# Mutations of a minibinder against a bacterial 3-keto-disaccharide hydrolase domain-containing protein

The surface covered by the binder was made up of loops, in which aromatic side chains and glycine- and proline-rich turns lay among several acidic residues. The target was a bacterial 3-keto-disaccharide hydrolase domain-containing protein, and the binder was an 89-residue minibinder. All structures and effects on binding described here were computed rather than measured.

Target sequence: MAAASAACGTAQAPAPANDPDAREWIQLFNGRDLEGWTPKFSKHPLGENLHDTFRVQDGQLQVRYDNWTTFDGEFGHLFYARPYSYYRLAAEYRFVGTQVPGGPEWAIRNNGLMLHSPDPKTMLRDQDFPISIEVQLLGGLGSGPRTTANLCTPGSNVVMNGVLHTDHCTNSTSATYDGDQWVRVEVEVHGDELIRHIIDGQTVLEYTKPQMGGGAVDPVDPAIKIDGTPMTSGFISIQAETAPADFRKIELLDLEGCTDPAASNYKRYYVKSNPAACRP

Starting binder sequence: MKELEVNIFVKYENGEVKSYKGDPLPKPLQKAAYKMKLKIIKKLKKGEDAVGDVEEYEDGGKKYRLTLIEVIEDPEENIVTLIFELKEI

The predicted pose of the binder on its target:
């Protein structure tokens, strides 16, 4: 008995084969509204978009202080709805306008991509910053160097060159970006194994073993901030840290998935295996 | 009406004095001084004494205490000068 070769009649051509190199970027910012994002402002409950600070206009996610009379320590963070662990995050940002009255001098033309945060539901009402790895975004001031994609560590430490690195902020090797120009920052994150900051296709900072530690989050629930705890995954947010800014793109390439080359959804760029995601 | 101007100086244990705006200060110290400034100015507007107020923070694996040791007011120019002392603890 011969097995039938199942060539059926005049069927349409099969769908194109999966391209294992085609990068499937997830648009965390959808270009239309804040769907999937939740604000947290210090001194305010989770979900309150204080003074309409985060908004969407002209296809851009905007940080605006036009409804503020003064700043009194109400730092804001806009959290994406789910955590990630292995990914490439990219954002295209610019600084516009002027700092809110009362803002701290160090925060002129300042924002951040906050990574590996605990669930924002765990932030205390008055907590200033999330426990996080901060990819600090800075615009130039018109003279002198001011690098971007720096590292700051609210409630965290990292390992650099094999040594625990406890400085709160560390400059990258980026250029200075003056004016209202668009800048693309990328961050490659492999759990707690490696984090790289990338500007203009160049690695400008890298480190390993993000872990809870140090200060610069206050107040913070001591049941959540347990020093030495590895930060292997977490929530992503962007800041309202007194400077108006625009984001025209916030996208993520998930690096966790099916690593079986025979699967229909295999991608060569995955670095973390998730066998449950494999499809025939 | 002149907008309130606040000047901040930090006195180190070795006697060195640095200004908040004129010298490069570590970011954690800048954040601690800013947080204290907000609280101190509110107290001064209520007529309360803030000298002796403290803020503690960590940087580089070390713990620090920032203490307000002096307030100098110039009401004619609407200027307040805050002098802090910084100690490792």
């Amino acid at each position: 008995m011969a097995a039938a070769s199942a060539a059926c009649g005049t069927a349409q051509a099969p769908a194109p084969a999966n391209d294992p190199d085609a990068r499937e970027w997830i648009q965390l910012f959808n270009g239309r509204d804040l769907e999937g994002w939740t604000p947290k402002f210090s001194k305010h409950p989770l979900g309150e978009n204080l003074h309409d600070t985060f908004r969407v206009q002209d296809g851009q996610l905007q940080v605006r202080y036009d409804n503020w009379t003064t700043f009194d320590g109400e730092f804001g963070h806009l959290f994406y709805a789910r955590p990630y662990s292995y990914y490439r995050l990219a954002a295209e940002y610019r600084f516009v306008g002027t700092q809110v009255p009362g803002g701290p001098e160090w925060a002129i033309r300042n924002n951040g991509l906050m990574l590996h945060s605990p669930d924002p539901k765990t932030m205390l009402r008055d907590q200033d910053f999330p426990i996080s790895i901060e990819v600090q975004l800075l615009g130039g001031l018109g003279s002198g160097p001011r690098t971007t994609a720096n590292l700051c560590t609210p409630g965290s430490n990292v390992v650099m060159n094999g040594v625990l690195h406890t400085d709160h902020c560390t400059n990258s090797t980026s250029a200075t970006y003056d004016g209202d120009q668009w800048v693309r920052v990328e961050v490659e994150v492999h759990g707690d194994e490696l984090i790289r900051h990338i500007i203009d296709g160049q690695t400008v900072l890298e480190y390993t073993k993000p872990q809870m530690g140090g200060g610069a989050v206050d107040p913070v629930d001591p049941a959540i901030k347990i020093d030495g705890t590895p930060m292997t995954s977490g929530f992503i947010s962007i800041q309202a840290e007194t400077a108006p800014a625009d984001f025209r793109k916030i996208e993520l390439l998930d690096l966790e998935g099916c690593t079986d080359p025979a699967a229909s959804n295999y991608k060569r760029y995955y670095v973390k295996s998730n066998p449950a995601a494999c499809r025939p | 009406m002149k907008e309130l101007e606040v000047n901040i100086f930090v006195k180190y244990e070795n006697g060195e004095v640095k200004s908040y705006k004129g010298d490069p200060l570590p970011k954690p110290l800048q954040k601690a001084a800013y947080k204290m400034k907000l609280k101190i100015i509110k107290k001064l507007k209520k007529g309360e004494d803030a000298v002796g107020d403290v803020e503690e923070y960590e940087d580089g694996g070390k713990k620090y205490r920032l203490t307000l040791i002096e307030v100098i007011e110039d009401p004619e120019e609407n200027i307040v000068t805050l002098i802090f002392e910084l100690k490792e603890i």

The starting binder met the target mainly through its first helix, with further contacts from its third strand and nearby loops. Each mutant was made from, and compared with, the current lead, meaning the best design up to that point.

## G60->K

Binder G60, in the loop after the third strand, formed backbone hydrogen bonds with target T166. Introduced into this binder, G60->K was a predicted setback for binding and was not kept. The mutant could not be placed reliably on the target, so its contacts were unknown. Glycine permits backbone angles that are costly for lysine, and the loop may have depended on them.

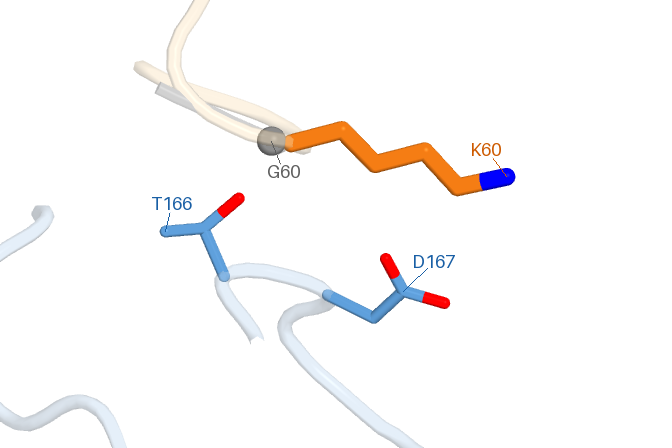
G60->K near target T166 and D167, with the old residue in gray, the new one in orange and target residues in blue. The close-ups each come from a single predicted structure, whose polar contacts are dashed; some don't hold up in repeat predictions, and the text doesn't count them.

## D59->N

Binder D59, on the third strand, lay close to the like charge of target D167. With D59->N, predicted affinity decreased relative to the current lead, and aspartate was retained. No well-defined binding geometry emerged. Removing a repulsive charge would ordinarily be expected to help, so the contacts did not explain the result.

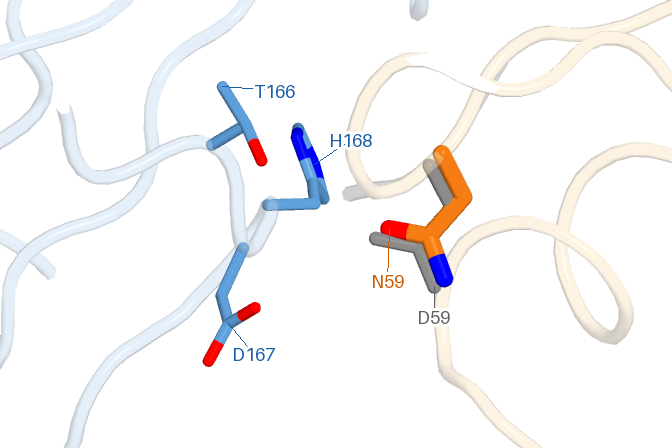
D59->N beside target T166, D167 and H168.

## E58->L

Binder E58, also on the third strand, rested against target G214. E58->L was likely a setback for modelled binding and was dropped. The mutant's position on the target was uncertain. Leucine may have been poorly suited to a site near the interface edge, but no contact was available to support that idea.

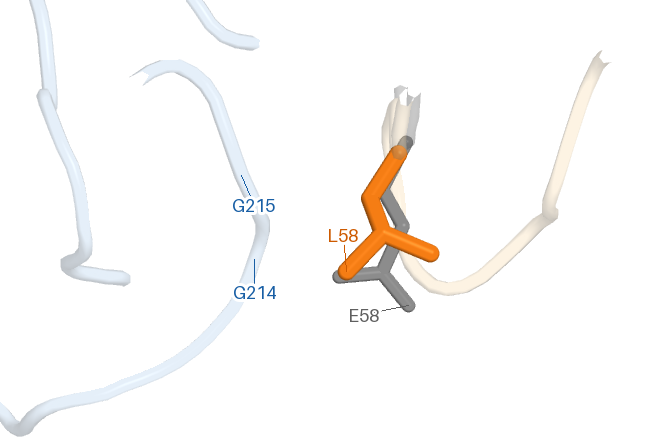
E58->L laid onto the earlier design's pose, near target G214 and G215.

## K42->A

Binder K42, on the first helix, formed a salt bridge with target D72 while lying near the positive charge of target K43. In this binder, K42->A was computed to be a setback for binding, and the starting design remained the current lead. The complex could not be modelled with confidence. Alanine would remove both the attraction and the repulsion, suggesting that lysine was favorable on balance.

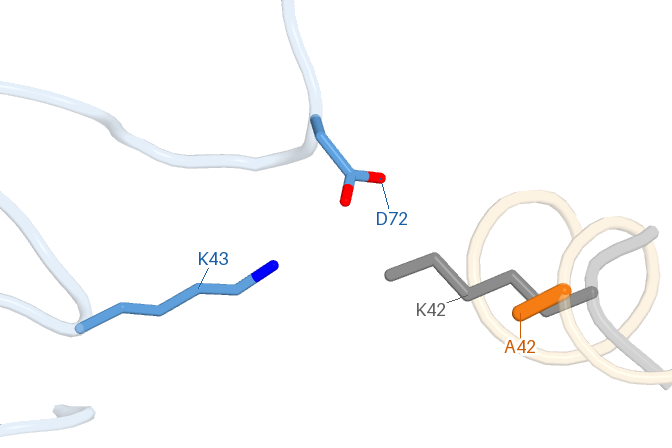
K42->A with target K43 and D72.

## K27->F + P28->M

Early in the first helix, binder K27 touched target W106, H168 and C169, and binder P28 touched target H168. With K27->F + P28->M, predicted affinity increased, and the double mutant became the current lead.

F27 lay against target W106 and H168, while M28 kept the H168 contact and reached target G215 and A216. Binder Y34 now touched target W106, and binder K31 exchanged its hydrogen bond to target H168 for a salt bridge with D128. Binder E58 lost contact with target G214, and binder G60 lost its backbone-to-backbone bond with target T166. Phenylalanine plausibly suited the neighboring rings, and methionine offered a longer nonpolar reach than proline. Neither mutation was tested alone, so the gain could not be assigned to either.

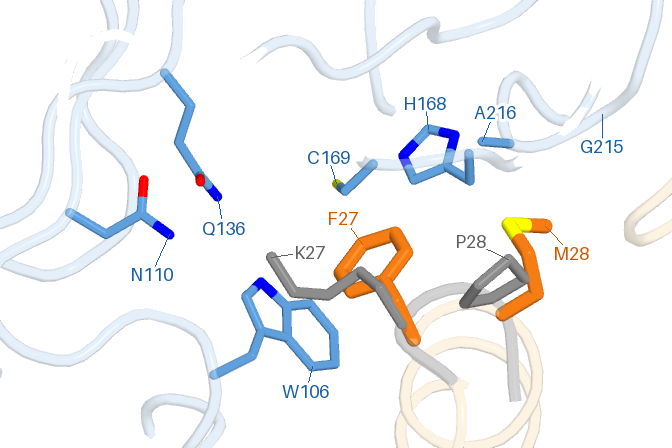
K27->F + P28->M among target residues including W106, H168, C169, G215 and A216.

## K42->M

In the current lead, binder K42 still paired with target D72 close to target K43. K42->M was likely a setback for predicted binding and was discarded. Methionine made no persistent contact with the target. Since both a short and a long nonpolar replacement fared worse, the charged amine probably mattered more than side-chain length.

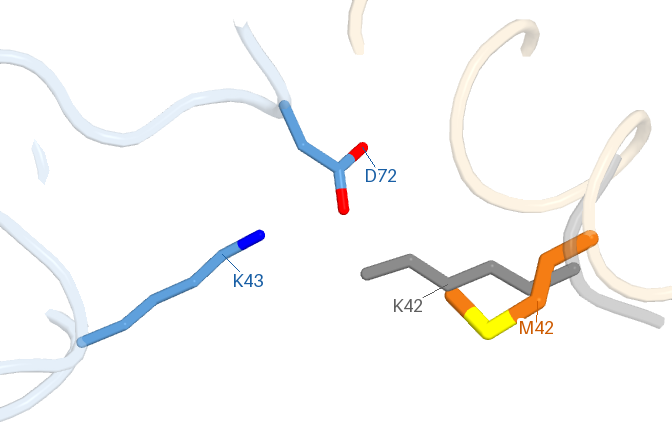
K42->M with target K43 and D72.

## Y34->F

Binder Y34, midway along the first helix, lay against target F71, G103, P104 and W106 and hydrogen-bonded to the backbone of G102. Introduced here, Y34->F was a neutral change for computed binding, and tyrosine stayed. Phenylalanine kept the contacts with target F71, G103 and P104 but lost the hydrogen bond and the W106 contact. The hydroxyl therefore appeared dispensable.

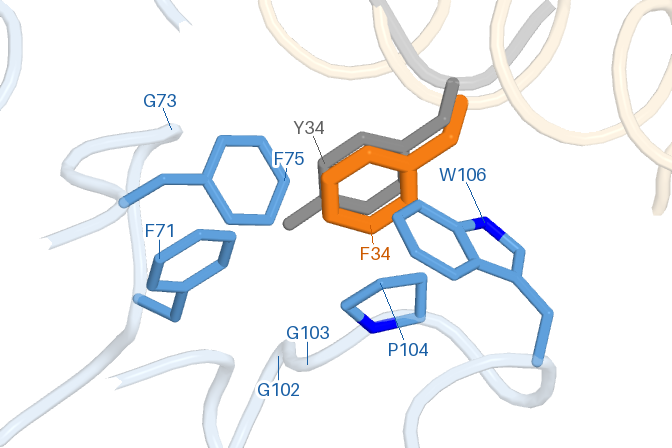
Y34->F among target residues including F71, G102, G103, P104 and W106.

## V54->T

Binder V54, on the third strand, had no lasting contact with the target. With V54->T, predicted affinity roughly matched that of the current lead, which was retained. Threonine did not engage the target either. Both side chains are beta-branched and similar in size, so the strand probably accommodated them equally well.

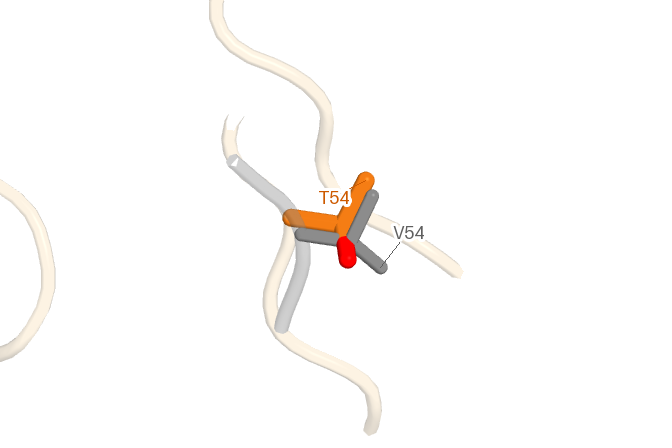
V54->T, with no target residue near enough to be shown.

## K31->Y

Binder K31, on the first helix, touched target W106, F129 and A216 and formed a salt bridge with D128. K31->Y was likely an improvement in modelled binding and was carried forward. Tyrosine preserved the contacts with target W106, F129 and A216, and it both leaned on and hydrogen-bonded to D128. Its ring probably filled this partly aromatic site better than a flexible lysine, while its hydroxyl still offered the aspartate a polar partner.

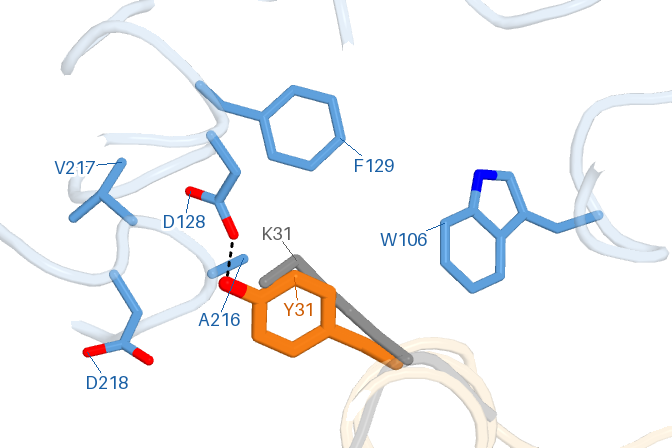
K31->Y with target W106, D128, F129, A216, V217 and D218.

## E55->R

Binder E55, on the third strand, placed a negative charge near target D218. In this binder, E55->R was a predicted improvement for binding and became part of the current lead. Arginine formed a salt bridge with target D218, while binder K35 switched from its own salt bridge with that residue to a hydrogen bond with its backbone. Binder Y34 also gained contact with target F75. Turning repulsion into attraction was the simplest explanation.

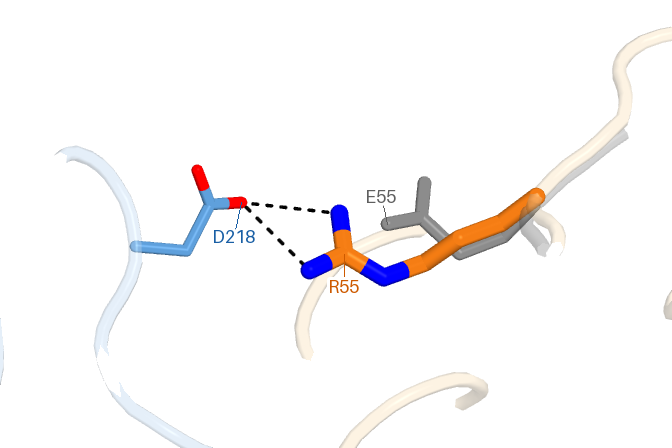
E55->R opposite target D218.

## L38->W

Binder L38, on the first helix, rested against target D72. With L38->W, computed affinity decreased relative to the current lead, and leucine was kept. Tryptophan touched target G73 as well as D72, and binder K42 no longer lay near target K43. However, binder Y20 lost contact with target E105, as did binder M28 with target A216. The bulky indole may have shifted the binder at the expense of packing elsewhere.

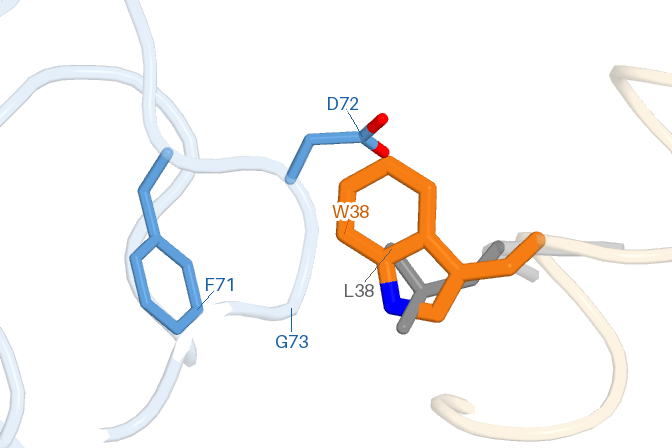
L38->W beside target F71, D72 and G73.

## Y20->H

Binder Y20, in a loop before the first helix, lay against target E105 in the current lead. Y20->H likely made little difference to predicted binding and was not adopted. Histidine maintained that contact, and binder E3 came to rest against target P101. This peripheral site seemed to accept either ring.

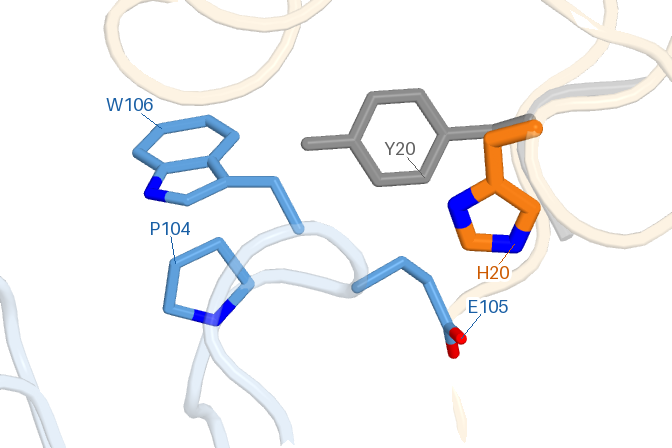
Y20->H near target P104, E105 and W106.

## L38->R

L38->R placed a positive charge where the binder's leucine met target D72. The mutation was a computed setback for binding and was not kept. Arginine formed a salt bridge with target D72 and hydrogen-bonded to its backbone, but it also approached the like charge of target K43, which binder K42 no longer neighbored.

Elsewhere, the hydrogen bond from binder Y34 moved from the backbone of target G102 to that of G73, binder F27 reached target C169, and binder D59 drew near the like-charged target D167. Repulsion and rearrangement may have outweighed the new bonds. Together with the tryptophan result, this suggested that larger side chains fitted poorly here.

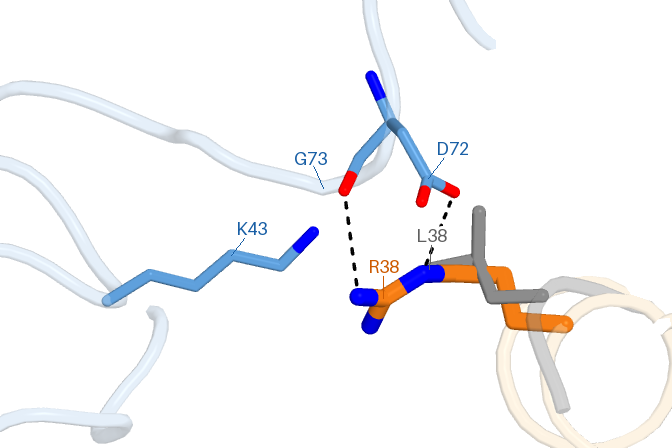
L38->R with target K43, D72 and G73.

## Y34->M

Binder Y34 now touched target F71, F75, P104 and W106 and retained its hydrogen bond to the G102 backbone. With Y34->M, predicted affinity fell below that of the current lead, so tyrosine remained. Methionine touched only target F75 and W106, and binder M28 lost contact with target G215. Because phenylalanine had been tolerated, the loss probably reflected the missing ring rather than the missing hydroxyl.

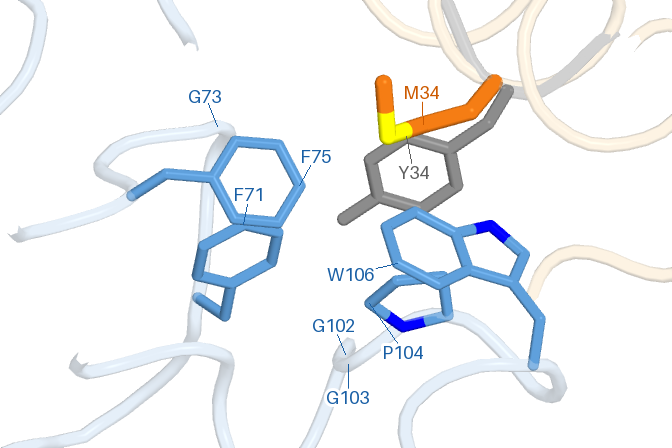
Y34->M among target residues including F71, F75, G102, P104 and W106.

## K35->T

Binder K35, on the first helix, formed a salt bridge with target D128 and a hydrogen bond to the backbone of D218. K35->T was likely a setback for computed binding and was discarded. Threonine only grazed target D128, and binder Y34 lost contact with target F75. A short, neutral side chain presumably could not span this acidic site, and its beta-branching may also have disfavored the helix.

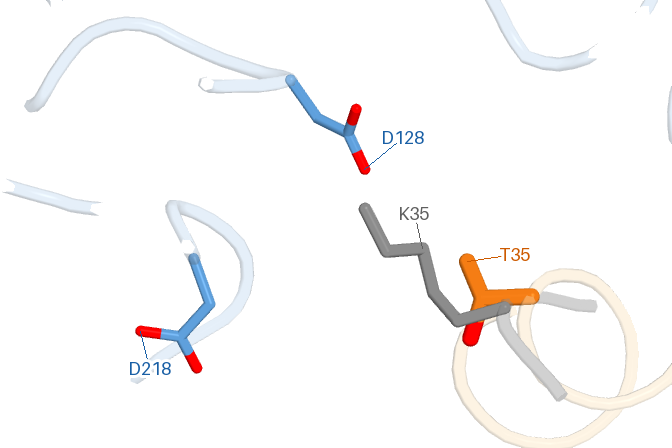
K35->T with target D128 and D218.

## E3->I

Binder E3, in a loop near the N-terminus, made only glancing contact with target T69 and P101. Introduced into this binder, E3->I was predicted to be neutral for binding and was not carried forward. Isoleucine had no consistent target contact, although binder L38 gained one with target G73. The position probably contributed little with either side chain.

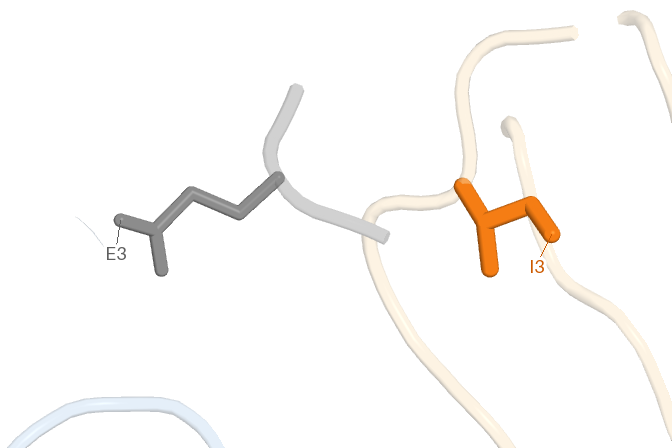
E3->I with the old binder laid onto the new pose and no target residue near enough to be shown.

## The design with K27->F + P28->M + K31->Y + E55->R

The best design overall carried K27->F + P28->M + K31->Y + E55->R. Its predicted binding was far better than that of the starting binder, and its interface was modelled with confidence.

Final binder sequence: MKELEVNIFVKYENGEVKSYKGDPLPFMLQYAAYKMKLKIIKKLKKGEDAVGDVREYEDGGKKYRLTLIEVIEDPEENIVTLIFELKEI

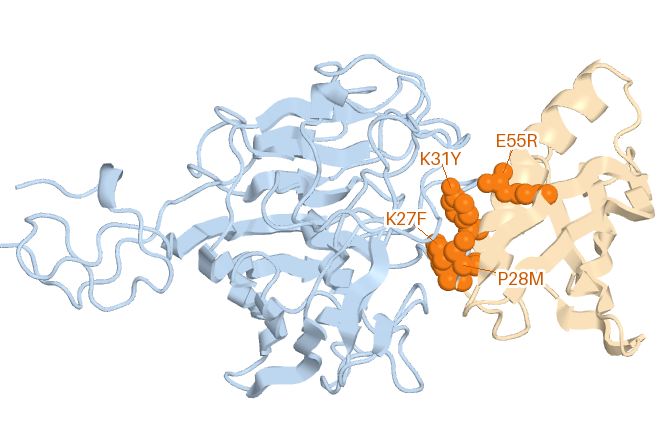
The whole final complex, with the target in pale blue, the binder in pale orange and the side chains that differ from the start as orange spheres.

## What the predictions favored

The predictions favored a helix that presented aromatic and nonpolar side chains to the loops around target W106. Binder F27 and M28, supported only as a pair, covered target W106, H168, G215 and A216. At binder position 31, tyrosine was preferred to lysine, combining packing against target W106 and F129 with hydrogen bonds to D128 and the D218 backbone. Binder position 34 called for an aromatic ring, either tyrosine or phenylalanine, against target F71 and P104.

Around this core, the models favored long, positive side chains: binder K35 toward target D128 and D218, and binder R55 toward target D218. Lysine was also preferred at binder position 42, although its salt bridge with target D72 was absent from the final model. The substitutions tried at binder positions 3, 20 and 54 made little difference.

On the binder, the predictions argued against glutamate at 55, methionine at 34, threonine at 35, and alanine or methionine at 42. Leucine at 38 was preferred to the larger tryptophan and arginine, even though both added local contacts. Binder E58, D59 and G60 were best left unchanged on the available evidence, though each was tested with only one replacement in the starting design, and the reasons remained uncertain.